User: The target is a cupin type-2 domain-containing protein from Gluconobacter wancherniae.

Its sequence is: MRALFVSIVALSAPALAHAQHLDASKVSVIHPKSGVDMQELLGQGAALNSARQSIARFSIAPGTEYPESYNRASEEIFIVIAGRGTVWLDGKAQSLNTGDLVKIAPGVRHKVRADANVALSFYAISAPPFRPDDYVQTH

The starting design is a 66-residue minibinder: MTEEERKEQIEEQKAFFSEIYEQRIENIAAMIEEAENEEEREEKLQLLGFYPWEFAQMLKELEEKQ

Folding the sequences together gives this model.
């Protein structure tokens, strides 16, 4: 019976080992916490496999805050795709608007909040790729 | 932060990491089926970053942090 294997291949068909293109709408959404959606799009073992960096897409519901964290080793970059919000970098607030970039060095504590009336969406790029043991939640 | 709030955060973080690991397993499964030899297969398995028992230990250590 090949139906089981076909189902597995179909689930990950656009993410084959050497894939160069991804329809992000087909990547399953993860929920790090209530009001926060995340997709792991590119990285080591992600839908687009890459050993050099990772890319996740975040969507934060209006008025929702993602907890403060830092990365031990990775540099992280946010690219704001839609909406507005605020990022704190070691406690210093900066407004976020669509098209903005944020560079976050290893060890820099950061958190982000969507504005009260509009969702905030951004790509989070990490180099080296995101690993659970590199991530430290501080709040 | 109360102890209850701290425990809740830990459980959320564990669930988050578990979802990432499970999705990576699904992605890698297709890559492993295309591997031509044991060496290539092991290379693809390393993309998980943790063997299942190592991942379980990482989650347990997360619980022990306050």
């Amino acid at each position: 019976m090949r139906a089981l294997f076909v189902s597995i291949v179909a689930l990950s068909a656009p993410a084959l080992a050497h894939a160069q293109h991804l329809d992000a709408s087909k990547v399953s959404v993860i929920h790090p916490k209530s009001g926060v959606d995340m997709q792991e799009l590119l990285g080591q073992g992600a839908a687009l496999n890459s050993a050099r960096q990772s890319i996740a897409r975040f969507s934060i519901a209006p008025g929702t805050e993602y907890p403060e964290s830092y990365n031990r080793a990775s540099e992280e970059i946010f690219i704001v795709i839609a909406g507005r919000g605020t990022v704190w970098l070691d406690g210093k607030a900066q407004s976020l608007n669509t098209g903005d970039l944020v560079k976050i060095a290893p060890g820099v504590r950061h958190k982000v909040r969507a504005d009260a009336n509009v969702a905030l969406s951004f790509y989070a790029i990490s180099a080296p790729p995101f690993r659970p043991d590199d991530y430290v939640q501080t709040h | 932060m109360t102890e209850e709030e701290r425990k809740e955060q830990i459980e959320e973080q564990k669930a988050f990491f578990s979802e990432i690991y499970e999705q990576r397993i699904e992605n890698i499964a297709a890559m492993i089926e295309e591997a031509e030899n044991e060496e290539e297969r092991e290379e693809k398995l390393q993309l998980l970053g943790f063997y299942p028992w190592e991942f379980a230990q990482m989650l347990k250590e997360l619980e022990e942090k306050q």

What is the site like?

Reply: On the target, it combines nonpolar side chains (Ile30, Pro32, Met38, Phe130, Pro132), charged ones (Glu40, Arg131, Asp133) and a loop running through Gln44, Gly45 and Ala46. The binder meets it with two helices. All structures and outcomes here come from computation, and none has been measured in an experiment.

User: What happens on changing binder asparagine 27 to alanine? In the first helix, it hydrogen-bonds to the backbone of target Gly45 and rests against Ala46.

Reply: The edit is predicted to be strongly deleterious. The binder can no longer be placed reliably on the target. Alanine's side chain cannot hydrogen-bond, which suggests that the amide helps anchor the helix to this loop. The starting design remains the current lead.

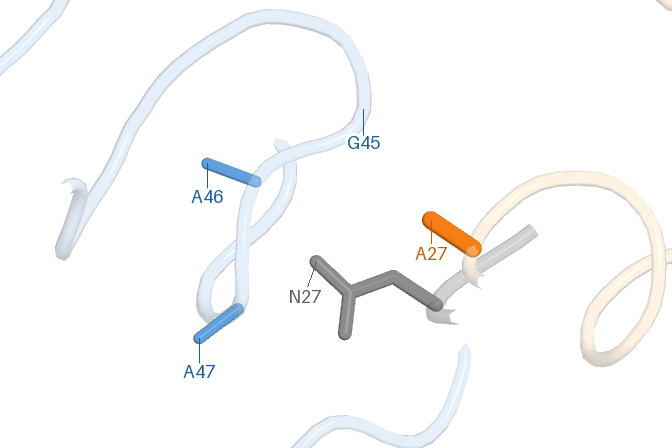
Asparagine 27 to alanine, overlaid on the earlier pose, with the old side chain gray, the new one orange and target Gly45, Ala46 and Ala47 blue. Throughout, dashed lines are the polar contacts of just the one model drawn; the text follows the consensus of the predictions, so the two can differ.

User: What about glutamine 9 to glutamate, glutamine 13 to glutamate, glutamate 34 to asparagine and, in the second helix, methionine 58 to lysine? The old residues only graze the target: Gln9 at Gln137 and His139, Gln13 at Tyr135 and Gln137, Glu34 at Leu16 and Ala17, and Met58 at Pro132.

Reply: Together they are predicted to be beneficial, and all four enter the current lead. Lys58 lies against target Pro132 and hydrogen-bonds to the backbones of Pro132 and Tyr135. Glu13 settles against target Gln137, while Glu9 and Asn34 remain marginal. The lysine's bonds may help, but the binder also shifts, so no single edit can take the credit.

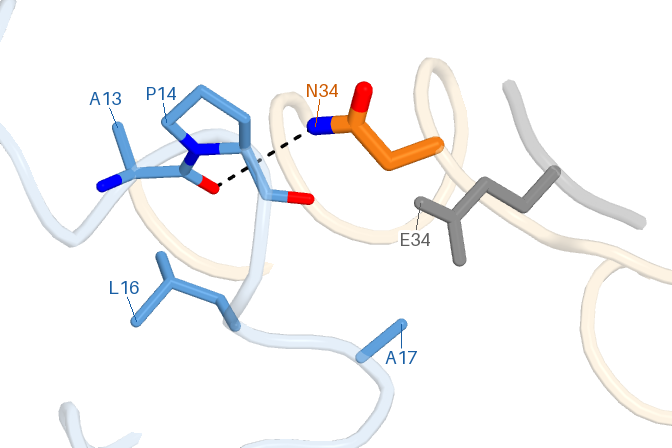
Glutamate 34 to asparagine, near target Ala13, Pro14, Leu16 and Ala17.

User: And glutamate 26 to lysine? This first-helix residue has no consistent target contact.

Reply: The charge reversal is predicted to be neutral and is not kept. Lysine finds no steady partner either, probably explaining why charge matters little here.

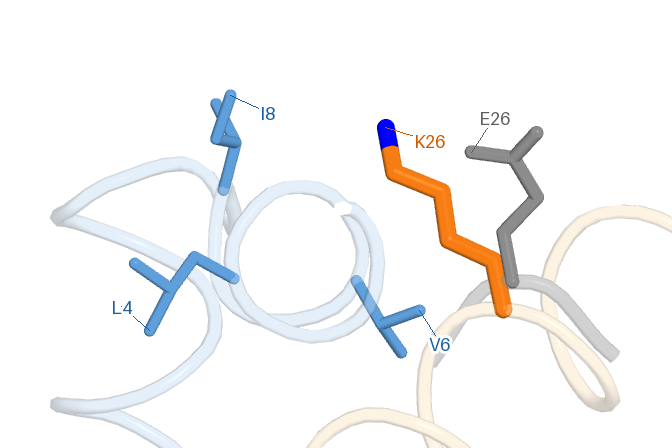
Glutamate 26 to lysine, with target Leu4, Val6 and Ile8.

User: Another trial combines arginine 24 to proline, glutamate 40 to proline, glutamate 54 to methionine and lysine 58 to arginine. Arg24 forms a salt bridge with target Glu40, touches Gly45 and bonds to the Phe130 backbone. The binder's own Glu40 bonds to target His18, Glu54 pairs with target Arg131 near Asp133, and Lys58 holds the target backbone at Pro132 and Tyr135. How does it fare?

Reply: This set is predicted to be strongly deleterious and is dropped. No dependable bound arrangement emerges. Each helix receives a proline, which may distort it, and several polar interactions are at stake, but the causes cannot be separated.

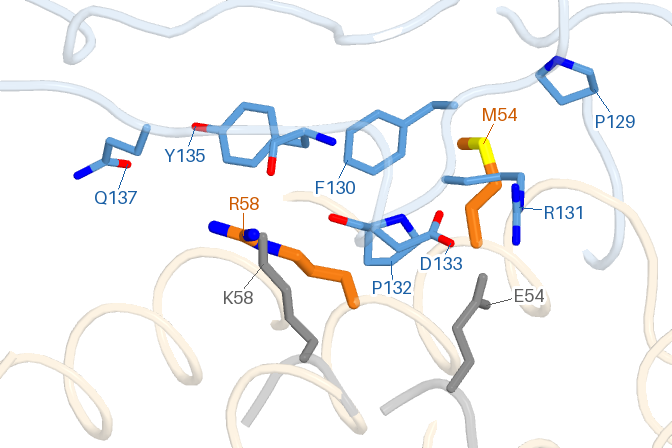
Glutamate 54 to methionine and lysine 58 to arginine, overlaid on the earlier pose near target Arg131, Pro132, Asp133 and Tyr135.

User: What about arginine 24 to leucine alone, where the first helix meets target Glu40, Gly45 and Phe130?

Reply: It is predicted to be strongly deleterious, so Arg24 stays. The binder's placement becomes uncertain. Leucine can supply neither the salt bridge nor the hydrogen bond, so this position probably depends on arginine's long, charged side chain.

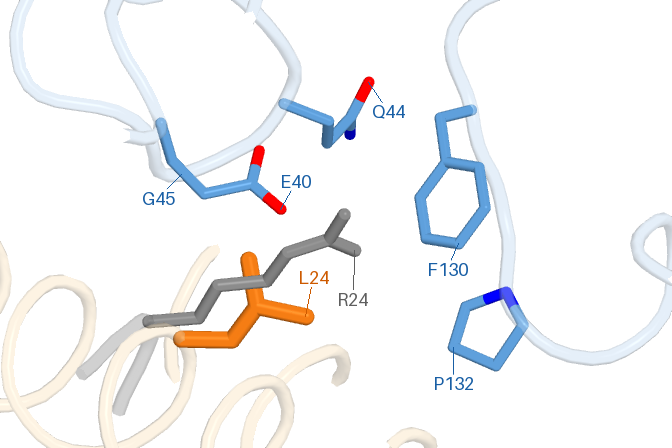
Arginine 24 to leucine, among target Glu40, Gly45 and Phe130.

User: One turn away, Ile20 sits against target Ile30 and Phe130. What does isoleucine 20 to leucine do?

Reply: This edit is predicted to be beneficial and joins the current lead. Leu20 keeps both contacts and also reaches target Glu40. Branching farther from the backbone may fit the surface better, and leucine generally suits helices well.

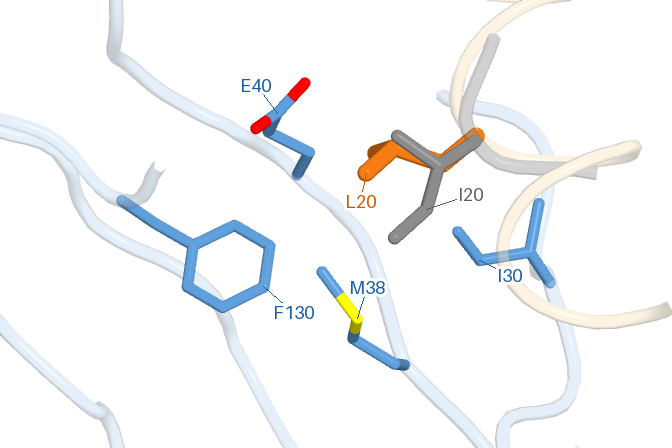
Isoleucine 20 to leucine, with target Ile30, Met38, Glu40 and Phe130.

User: How about glutamate 13 to arginine, where the first helix leans on target Gln137?

Reply: That is predicted to be deleterious, and Glu13 stays. Arginine only brushes Gln137. Binder Glu9 gains a bond to that residue, but Met1, Phe17 and Leu20 lose contact with target His139, Tyr135 and Phe130, respectively. The larger, positive side chain may fit this edge less well.

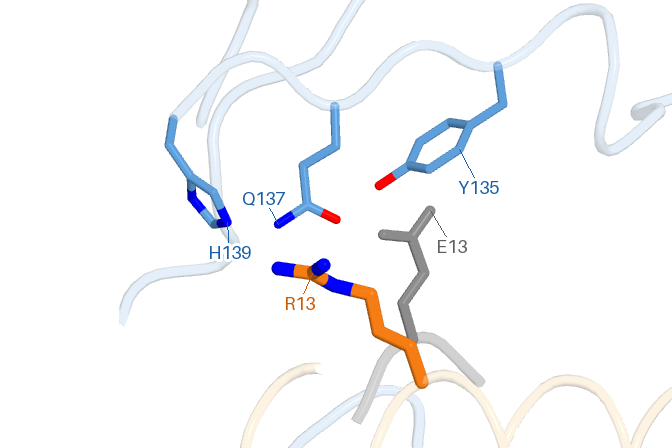
Glutamate 13 to arginine, beside target Tyr135, Gln137 and His139.

User: Glu36, in the loop between the binder's helices, rests on target His18. What about glutamate 36 to glycine?

Reply: Removing the side chain is predicted to be neutral, and the edit is not kept. Glycine merely skims target Ala17, so this contact with His18 appears dispensable.

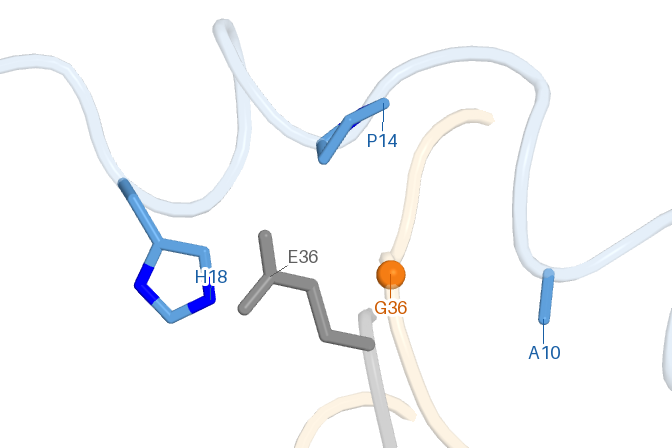
Glutamate 36 to glycine, with target Ala10, Pro14 and His18.

User: And glutamate 36 to histidine, at that same His18 contact?

Reply: It too is predicted to be neutral, leaving Glu36 in place. Histidine touches and hydrogen-bonds to target His18, perhaps to little effect because an exposed bond competes with water.

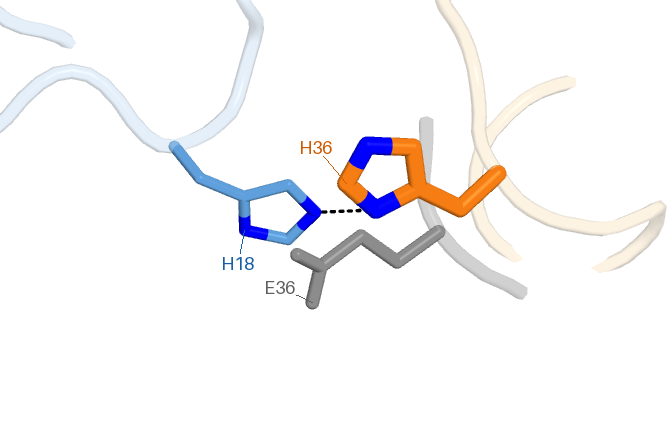
Glutamate 36 to histidine, beside target His18.

User: In the first helix, Glu19 lies against target Ile30 and hydrogen-bonds to the backbone and side chain of His31. What does glutamate 19 to aspartate do?

Reply: The shorter acid is predicted to be neutral and is not adopted. It keeps the Ile30 contact without the His31 bonds, suggesting that those are optional. Binder Glu13, Phe17 and Leu20 also lose contacts much as in the Arg13 trial, so such losses alone do not explain that earlier result.

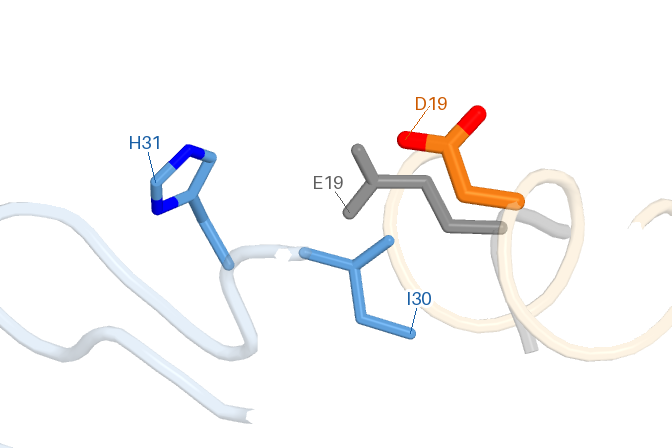
Glutamate 19 to aspartate, with target Ile30 and His31.

User: What about asparagine 34 to arginine? Late in the first helix, Asn34 touches target Ala17 and bonds through its own backbone to His18.

Reply: The swap is predicted to be neutral, so Asn34 remains. Arginine has only glancing contact with target Pro14 and Ala17, while binder Arg24 and Tyr51 gain contact with target Gly45. Small gains and losses may cancel.

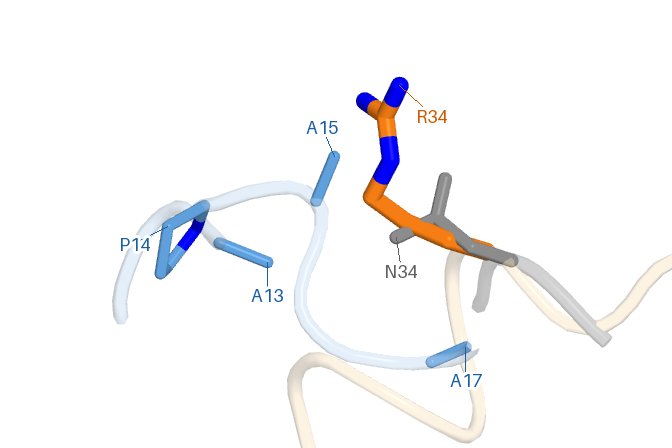
Asparagine 34 to arginine, near target Pro14 and Ala17.

User: Early in that helix, Glu9 just reaches target Gln137 and His139. What follows from glutamate 9 to aspartate?

Reply: This is predicted to be neutral and is not carried forward. Asp9 and binder Glu12 both form salt bridges with target Lys33, but ion pairs at the rim probably add little.

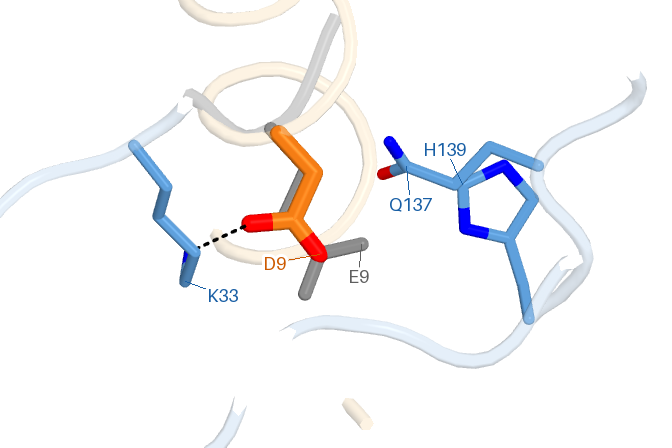
Glutamate 9 to aspartate, with target Lys33, Gln137 and His139.

User: Back at the contact with target Ile30 and His31, how does glutamate 19 to isoleucine fare?

Reply: It is predicted to be deleterious and is set aside. Isoleucine touches Ile30 but lacks the His31 bonds, and binder Gln23 loses its bond to the target Ser28 backbone. Since aspartate gives up the His31 bonds harmlessly, the problem may be a branched, nonpolar side chain where a polar one fits better.

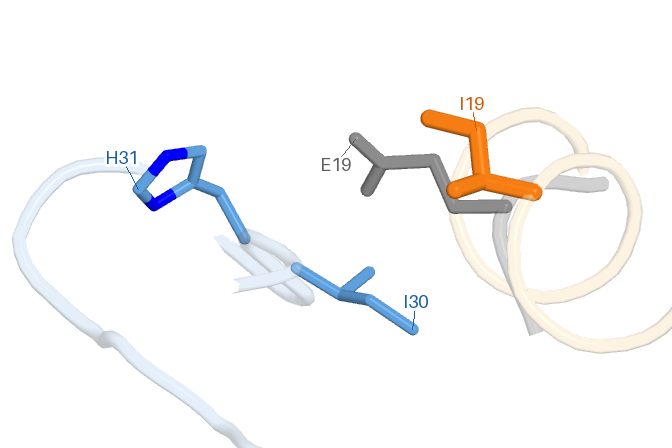
Glutamate 19 to isoleucine, beside target Ile30 and His31.

User: And glutamate 26 to glutamine? In the current lead, Glu26 grazes target Ser12.

Reply: The amide is predicted to be neutral and is not kept. It meets target Ile8, and binder Met31 reaches target Leu16. As with lysine, the position seems tolerant.

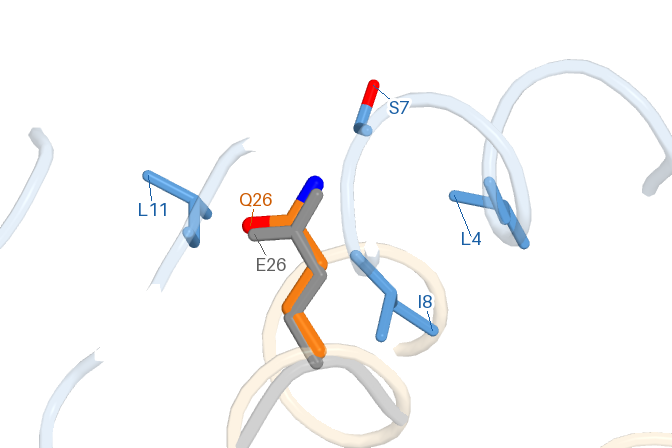
Glutamate 26 to glutamine, near target Ser7, Ile8 and Leu11.

User: Consider glutamate 9 to aspartate, glutamate 33 to methionine, glutamate 40 to asparagine and lysine 58 to arginine. Glu9 skims target Gln137 and His139, Glu33 has no stable partner, binder Glu40 bonds to target His18, and Lys58 bonds to the target backbone at Pro132 and Tyr135. What happens?

Reply: The combination is predicted to be deleterious, so the current lead stands. Asp9 bonds to target His139 and Met33 meets target Leu11, but Asn40 hardly reaches His18, and Arg58 touches Pro132 without the backbone bonds. Those lost hydrogen bonds are plausible causes, though neither position is tested alone.

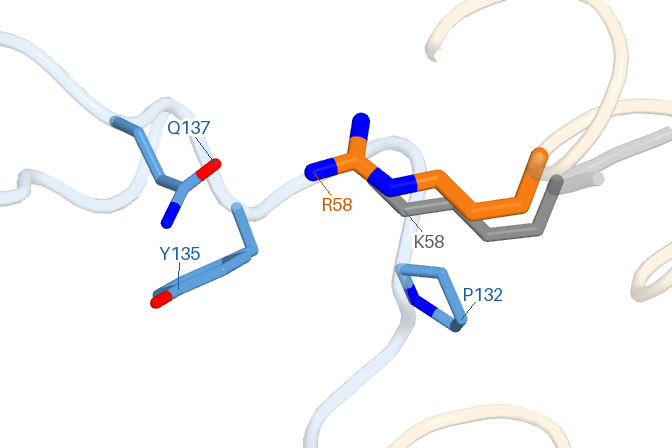
Lysine 58 to arginine, with target Pro132, Tyr135 and Gln137.

User: What about glutamate 54 to leucine? In the current lead, this second-helix residue sits near target Asp133, which is also negative.

Reply: The edit is predicted to be strongly beneficial and becomes part of the current lead. Leu54 nestles against target Pro132 and Asp133. Binder Phe50 gains contact with target Arg131, and Phe55 meets Pro132 as binder Tyr21 leaves it. Leucine likely both relieves charge repulsion and gives the proline ring a nonpolar partner.

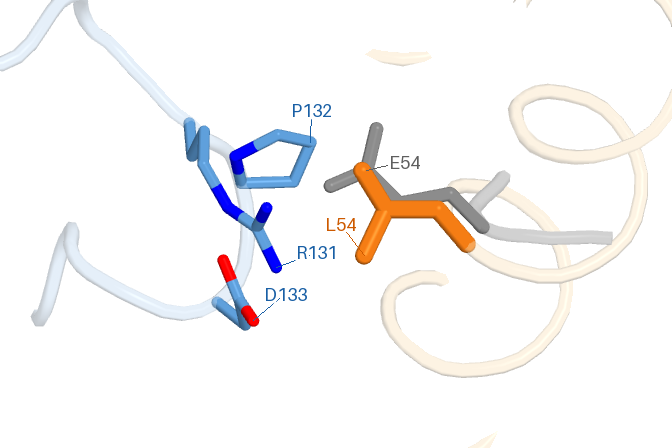
Glutamate 54 to leucine, beside target Arg131, Pro132 and Asp133.

User: How about glutamate 9 to glutamine, glutamate 13 to arginine, tyrosine 51 to phenylalanine and phenylalanine 55 to histidine? Glu9 now bonds to target His139, and Glu13 touches Gln137. In the second helix, Tyr51 bonds to the target Gln44 backbone and Phe55 rests on Pro132.

Reply: Together these are predicted to be strongly deleterious, and none is kept. Gln9 and Phe51 lack their predecessors' hydrogen bonds, His55 has no lasting contact, and Leu54 loses target Pro132. Arg13 gains a bond to the target Pro32 backbone, though that edit is unfavorable alone in an earlier design. Looser packing around Pro132 may contribute, but each edit's share is unknown.

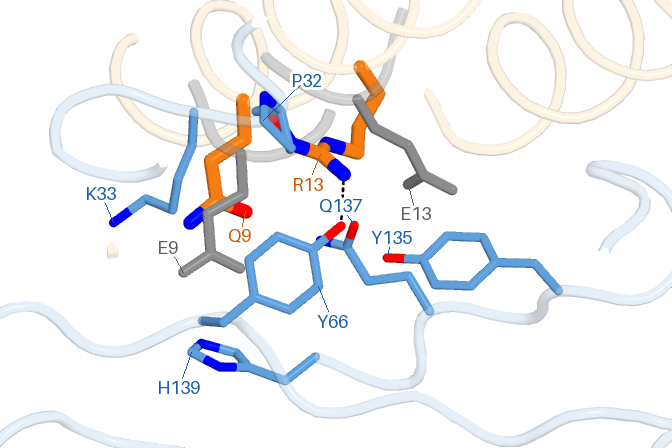
Glutamate 13 to arginine and glutamate 9 to glutamine, with target Pro32, Gln137 and His139.

User: And glutamate 19 to glutamine? Glu19 currently touches target Ile30 and bonds to the His31 backbone.

Reply: It is predicted to be neutral, so Glu19 stays. Glutamine preserves both interactions, suggesting that the negative charge is unnecessary.

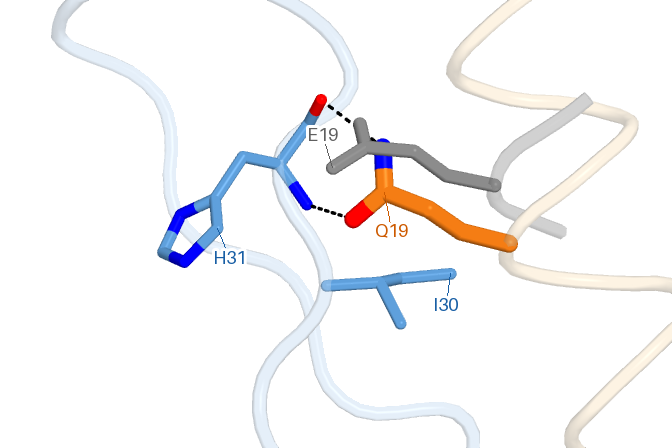
Glutamate 19 to glutamine, with target Ile30 and His31.

User: Which design is best overall?

Reply: It is the current lead: MTEEERKEEIEEEKAFFSELYEQRIENIAAMIENAENEEEREEKLQLLGFYPWLFAQKLKELEEKQ

It carries Glu9, Glu13, Leu20, Asn34, Leu54 and Lys58 as its changes. It is predicted to be far better than the starting design, with a confidently modelled interface.

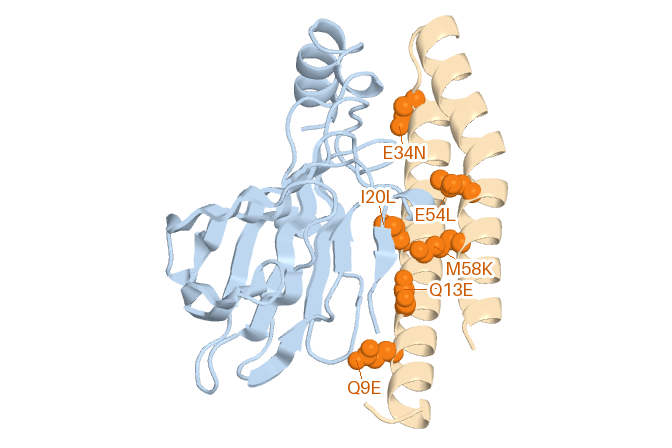
The final complex, with the target pale blue, the binder pale orange and side chains that differ from the start as orange spheres.

User: So what does this target want from a binder?

Reply: The predictions favor polar anchors on the first helix: Arg24 for target Glu40 and the Phe130 backbone, and Asn27 for the target Gly45 backbone. Beside them, they favor leucine at 20, against target Ile30, Glu40 and Phe130. Binder Phe16 and Phe17 cover the neighboring nonpolar surface, though no edit tests them.

On the second helix, the predictions favor nonpolar leucine at 54, against target Pro132 and Asp133. Lys58 and Tyr51 bonding to the target backbone, and Phe55 on Pro132, also look useful, although that evidence comes from combined edits. Binder position 19 appears to prefer a polar side chain, while 9, 26, 34 and 36 tolerate the single edits tried.

The predictions disfavor replacing either anchor with a nonpolar residue, placing an acid at 54 beside target Asp133, and using arginine at 13 or isoleucine at 19. Prolines within the helices are probably best avoided too.